# Mutating a nanobody against a Chloroflexota ABM domain-containing protein

Target, an ABM domain-containing protein from Chloroflexota: MYSRVISVYAKPGRLEDVKQLIEKSIMPAARRYAGFHYWCQMSSPETNKMMSITLWGNESDMNAFGNKELAQIMTQLQLLIEVDTLAMETFHVDLAADAIPAMIVDQISDAILVSA

Starting nanobody (VHH): QVQLVESGGGVVQTGDSLMLSCTVSGHTSNVNSMGWFRQTPRKQREFVAAINRDGDITIYGNSVKGRFTVSRDNAKNMVYLRMNSLKPEDTAVYFCAVTVGDDGGGLFPHGLDYWGQGTQVTVSS

The predicted pose of the binder on its target:
């Protein structure tokens, strides 16, 4: 399992615009990839820093998503972010655990480990 | 391993245009995104422009947007920076840089794997 971590600062006053673009445009695109497992989207309103963590069952789908969907969204996203702060790292996932007890309320959510 | 060599730098006047080139050689099969950065003695290295593997998506630093254009030729393993309407503030050493392997769509100004030695651009007022 692989994780991709992306960080960026939104332009002043644009944090919600970035969140909306991610939720409406790029998160649905990730769901079309069989290797996609999870997306955690985070922000610090005080600093406008944003971070996304995605989990992938295979490196091939993670790379294909990045090379197609992330690249295409940049045409819109670059108007909303400080592009020179954009950074990405990729990790192999070594350990993951559920909260105790598992608080997932439906069957699909029970099969997916939540990072947090 | 890859090597990058910039060329096309020089001394020009305010308002002039200049085109920089960067040749990428060595193990180029995994070269993904390409980009340009610049450095002055008194400031941190500044992101200028980046272009994805397919060449259809570009991003620019705020100070150069609308004036500079990045492009690439994958058959020649080259990346270009056309600089129009040059200002004294554009005076810097310009570096090309590339990522190798997966880079999540290739438009990340940090974490680039290989860098050239740079070419000087000087814009006289």
């Amino acid at each position: 399992m692989y994780s991709r971590v992306i960080s960026v600062y939104a332009k002043p006053g644009r944090l919600e615009d970035v969140k909306q673009l991610i939720e409406k445009s790029i998160m649905p695109a990730a769901r079309r990839y069989a290797g996609f497992h999870y997306w955690c989207q985070m922000s610090s309103p005080e600093t406008n820093k944003m971070m996304s963590i995605t989990l992938w069952g295979n490196e091939s789908d993670m790379n294909a998503f990045g090379n197609k969907e992330l690249a295409q969204i940049m045409t819109q996203l670059q108007l909303l972010i400080e592009v020179d702060t954009l950074a990405m790292e990729t990790f192999h996932v070594d350990l993951a655990a559920d909260a105790i007890p598992a608080m997932i309320v439906d069957q699909i959510s029970d099969a997916i480990l939540v990072s947090a | 391993q890859v090597q990058l060599v910039e060329s096309g730098g020089g001394v020009v006047q305010t308002g002039d245009s200049l085109m920089l080139s960067c040749t990428v050689s060595g193990h180029t099969s995994n070269v993904n995104s390409m980009g340009w950065f610049r450095q002055t003695p008194r400031k941190q290295r500044e992101f200028v422009a980046a272009i994805n593997r397919d060449g259809d998506i570009t991003i620019y630093g705020n100070s150069v947007k609308g004036r500079f254009t990045v492009s690439r030729d994958n058959a020649k393993n080259m990346v270009y920076l056309r600089m129009n309407s040059l200002k004294p503030e554009d005076t810097a050493v310009y570096f090309c840089a590339v990522t190798v392997g997966d880079d999540g769509g290739g438009l990340f100004p940090h974490g680039l794997d290989y860098w050239g030695q740079g070419t000087q651009v000087t814009v006289s007022s």

Numbering is sequential along each chain, with no antibody scheme. All structures and rankings here come from computation, and no affinity is measured.

The site spans target helices and strands. Binder CDR2 residues I57, T58 and I59 meet target A71, Q72, M74 and Q78, while framework F47 rests against target V83 and D84. In CDR3, D102 touches target N63, and F108 and P109 together cover target I6, V83, D84, L86 and M88.

## Step 1: L to Y at position 112

This CDR3 mutation ranks higher than the start and becomes the running best. Neither side chain holds a stable target contact, but binder H110 gains a hydrogen bond to the backbone of target M88. Tyrosine may help indirectly, by positioning the loop.

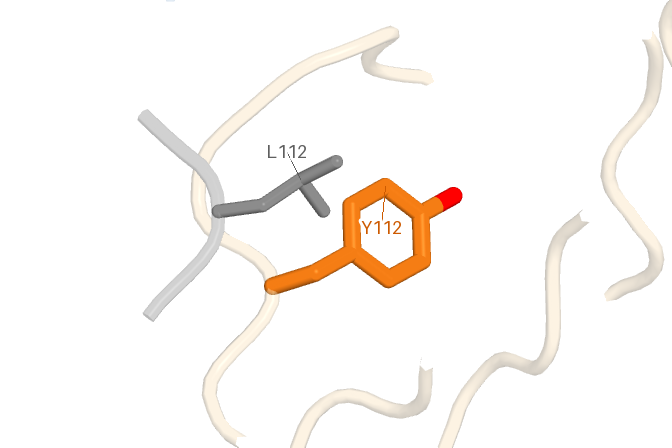
L to Y at position 112, old side chain gray and new orange, with no target residue (blue in other close-ups) near enough to draw. Only one of the repeated predictions is pictured each time, with dashes for its possible hydrogen bonds; a bond that most other predictions lack is treated as absent in the text.

## Step 2: F to W at position 108

Tryptophan in this CDR3 position is expected to reduce affinity and is dropped. It keeps phenylalanine's contacts with target I6, L86 and M88 and trades A87 for L70. Binder G105 gains a backbone hydrogen bond to target N67, but binder H110 loses its bond to M88. The larger ring may displace its neighbors.

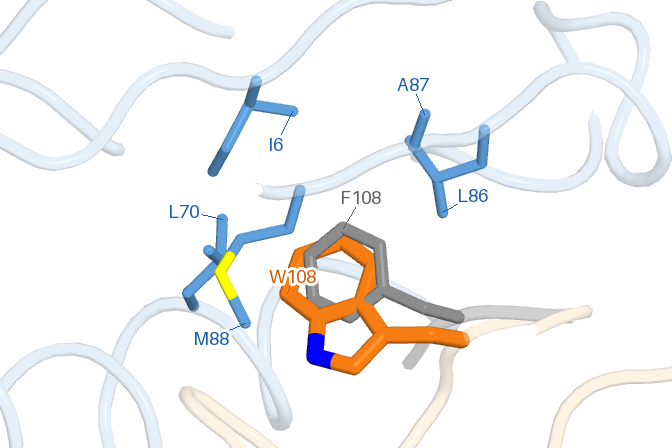
F to W at position 108, with target I6, L70, L86, A87 and M88.

## Step 3: G to A at position 105

Alanine leaves the ranking about level and is not kept. Glycine only grazes target G66, N67 and A71, whereas alanine lies against M88. Nearby CDR3 residues gain hydrogen bonds to target N67 and R4, while losses include binder D102's salt bridge to R4. These shifts may cancel.

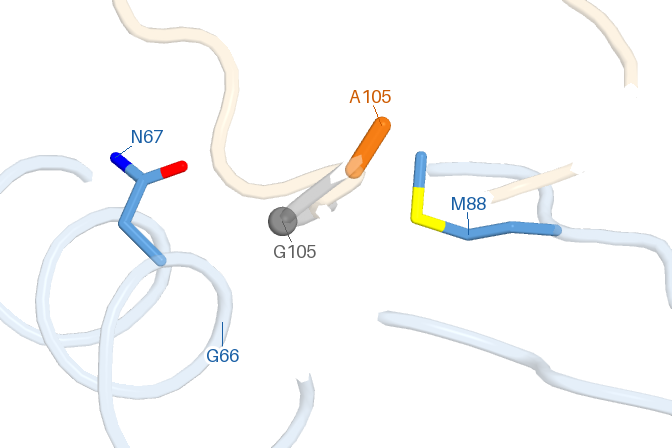
G to A at position 105, with target G66, N67 and M88.

## Step 4: F to L at position 108

Leucine ranks lower, so phenylalanine stays. The smaller side chain retains target L86 and M88 but loses I6 and A87, although binder G105 gains a backbone hydrogen bond to target N67. Taken with the tryptophan result, this suggests phenylalanine's size suits this hydrophobic patch.

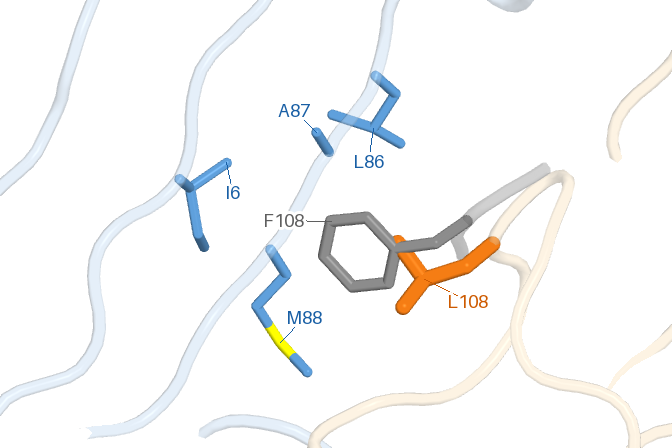
F to L at position 108, with target I6, L86, A87 and M88.

## Step 5: D to K at position 102

Reversing this CDR3 charge is expected to reduce affinity, and aspartate stays. Its salt bridge to target R4 and contact with N63 pass to binder D103, leaving lysine a backbone hydrogen bond to target N67. Binder T58 loses its bond to target Q78. A positive charge near R4 may force a less favorable arrangement.

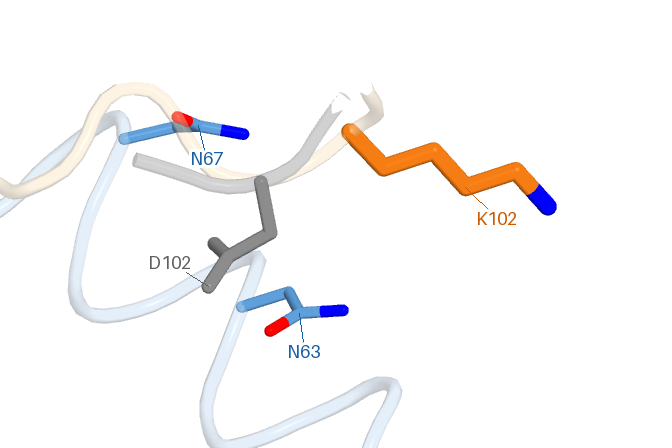
D to K at position 102, the old binder laid onto the new pose, with target N63 and N67.

## Step 6: G to L at position 104

This CDR3 mutation ranks lower and is discarded. Leucine presses against target G66, L70 and M88, which glycine only brushes, so the contacts do not explain the decline. The loop may need glycine's backbone freedom.

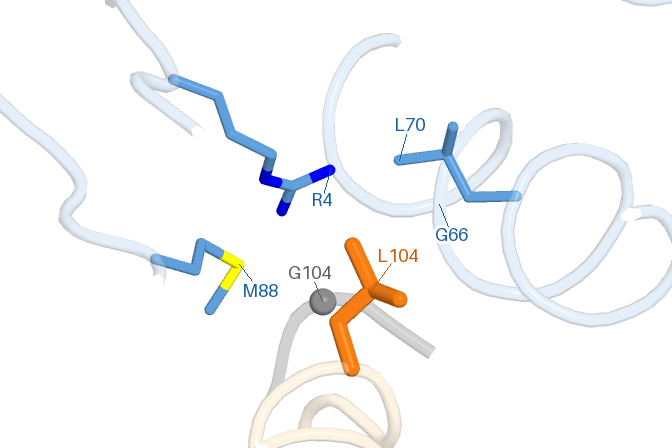
G to L at position 104, with target R4, G66, L70 and M88.

## Step 7: D to H at position 102

Histidine ranks lower and is not adopted. It still touches target N63 but lacks the R4 salt bridge, and binder F108 loses target A87. Both replacements at 102 remove a negative charge, which seems useful near R4 in this pose.

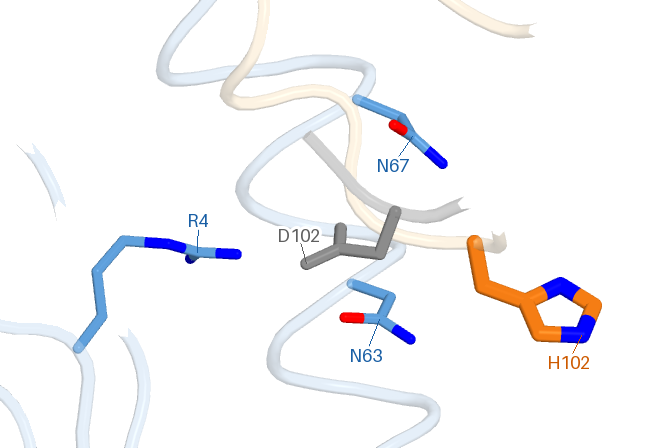
D to H at position 102, with target R4, N63 and N67.

## Step 8: I to F at position 57

Predicted affinity is essentially unchanged with phenylalanine, so isoleucine remains in CDR2. Both lean on target A71 and Q72, suggesting this helix surface accepts either hydrophobic shape.

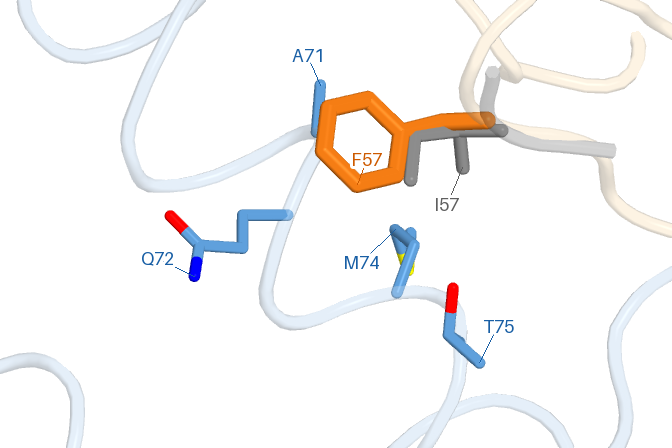
I to F at position 57, with target A71, Q72, M74 and T75.

## Step 9: H to N at position 110

Asparagine is expected to enhance affinity greatly and joins Y112 in the running best. It preserves histidine's contact with target A87 and hydrogen bond to the M88 backbone, while giving up the L86 backbone bond and the packing against M88. Contacts alone do not explain the gain, though a compact amide may fit this strand more comfortably.

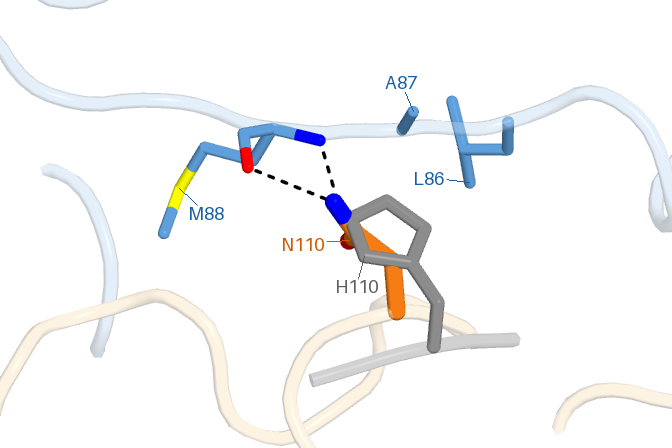
H to N at position 110, with target L86, A87 and M88.

## Step 10: P to I at position 109

Isoleucine ranks far lower and is rejected. Proline sits against target L86, whereas the variant cannot be reliably placed on the target. Since isoleucine is also hydrophobic, proline's restraint of the CDR3 backbone may be what matters.

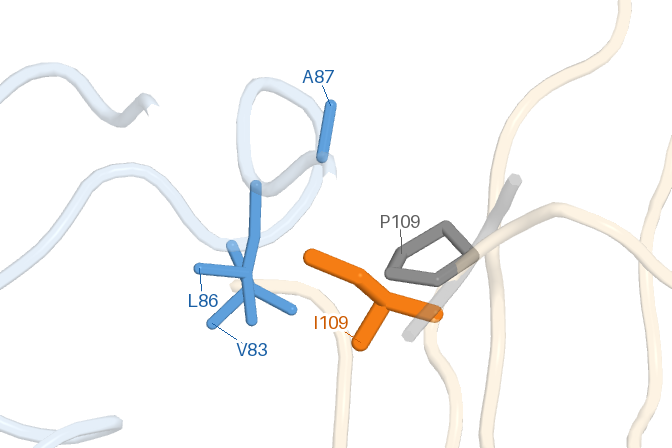
P to I at position 109, laid onto the earlier pose, with target V83, L86 and A87.

## Step 11: L to R at position 107

Arginine is expected to reduce affinity sharply, so leucine stays. Leucine rests on target A71 and M74, while the variant's binding mode is uncertain. Losing a fitted hydrophobic contact is a plausible cause, and a charge would suit this nonpolar surface poorly.

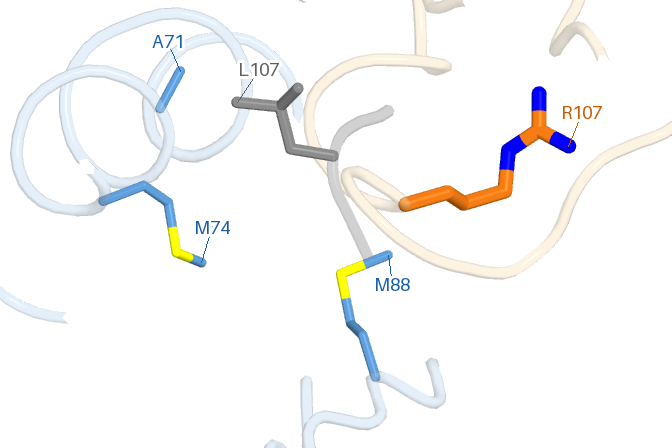
L to R at position 107, laid onto the earlier pose, with target A71, M74 and M88.

## Step 12: I to S at position 59

With serine in CDR2, the design ranks far lower and is set aside. Isoleucine contacts target Q78 and V83 in the running best, but no dependable complex emerges for serine. A small polar group probably cannot replace that packing.

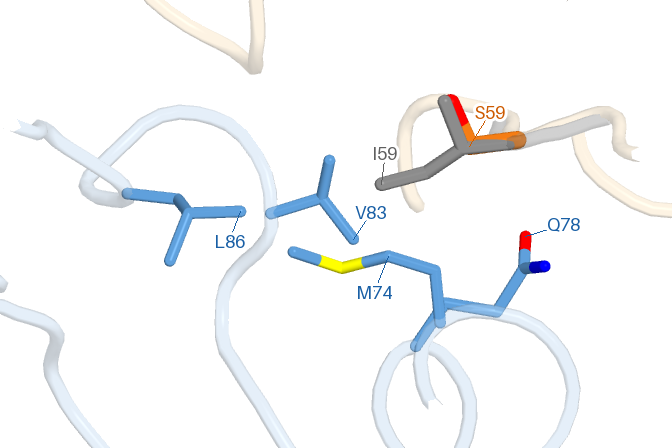
I to S at position 59, laid onto the earlier pose, with target M74, Q78, V83 and L86.

## Step 13: G to N at position 111

Asparagine ranks higher and is carried forward with N110 and Y112. Glycine has no persistent target contact, and asparagine only skims target M88. So light a touch explains little, and the benefit may lie in the shape of CDR3.

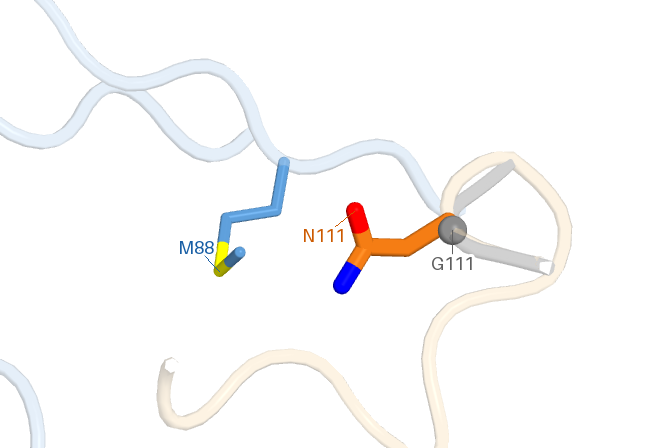
G to N at position 111, with target M88.

## Step 14: N to S at position 30

This CDR1 mutation ranks about even with the running best and is not retained. Neither residue consistently reaches the target, which fits the neutral result.

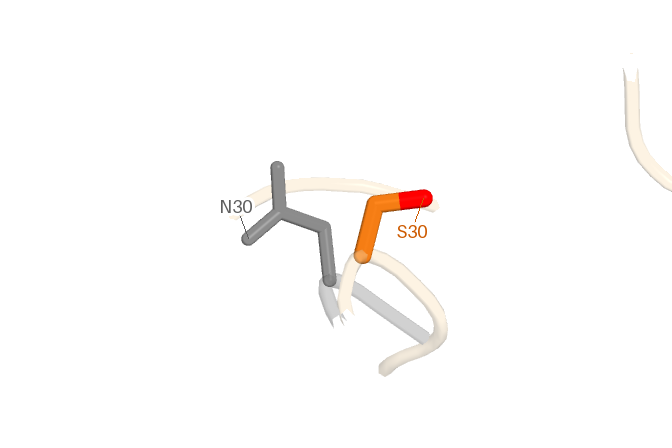
N to S at position 30, with no target residue close enough to draw.

## Step 15: D to N at position 103

Removing this charge leaves predicted affinity much the same, and aspartate stays. Both residues hydrogen-bond to target R4 through the backbone, which may explain why the swap matters little.

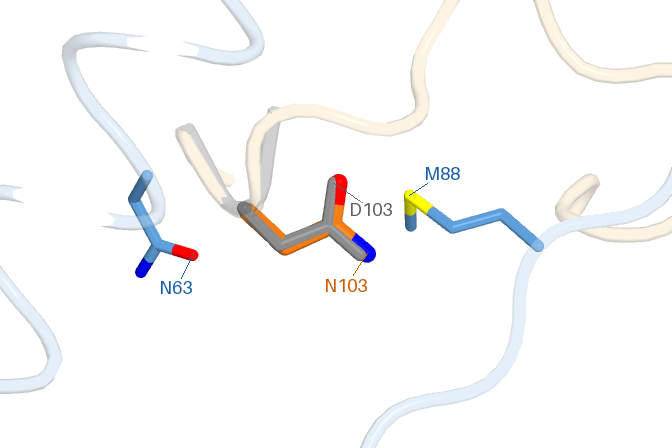
D to N at position 103, with target N63 and M88.

## Step 16: L to A at position 107

Alanine ranks far lower and is dropped. Leucine's contacts with target A71 and M74 give way to a complex too uncertain to interpret. Alanine adds no charge, so the two mutations here together point to a need for leucine's hydrophobic bulk.

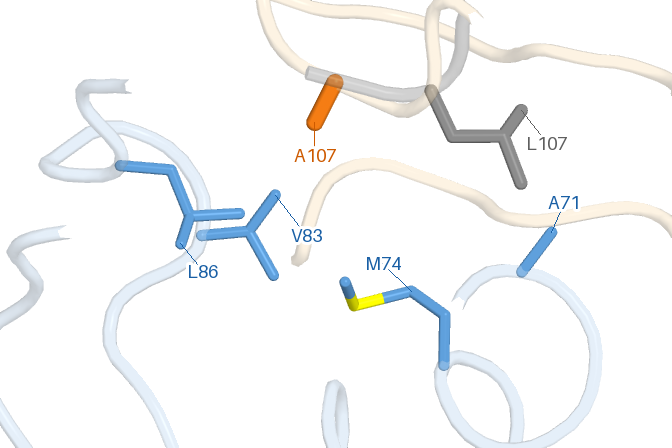
L to A at position 107, laid onto the earlier pose, with target A71, M74, V83 and L86.

## The resulting design

The overall best ranks far higher than the start and has a confidently predicted interface. It combines H to N at position 110, G to N at position 111 and L to Y at position 112.

Final sequence: QVQLVESGGGVVQTGDSLMLSCTVSGHTSNVNSMGWFRQTPRKQREFVAAINRDGDITIYGNSVKGRFTVSRDNAKNMVYLRMNSLKPEDTAVYFCAVTVGDDGGGLFPNNYDYWGQGTQVTVSS

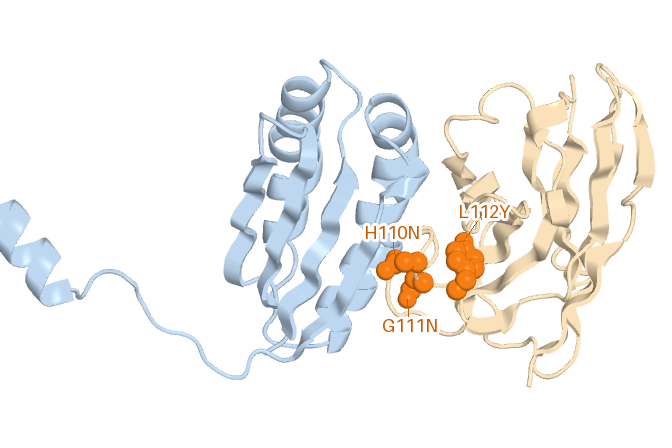
The final complex, target pale blue and binder pale orange, with mutated side chains as orange spheres.

## What this target wants from a binder

The predictions favor a hydrophobic core: binder L107 against target A71 and M74, F108 in the patch around target I6, L86 and M88, P109 against target L86, and I59 beside target Q78 and V83. They disfavor shrinking or charging 107, resizing the phenylalanine, replacing the proline with isoleucine, or making 59 small and polar.

Beside this core, they favor a compact amide at binder 110, bonded to the target M88 backbone, followed by N111 and Y112, which probably act indirectly. Binder positions 30, 57, 103 and 105 tolerate the mutations tried. Aspartate is preferred at binder 102, although the final model shows a backbone bond to target N67 in place of its earlier salt bridge. The predictions argue against lysine or histidine there, and against replacing binder G104 with bulky leucine, even though it adds contact.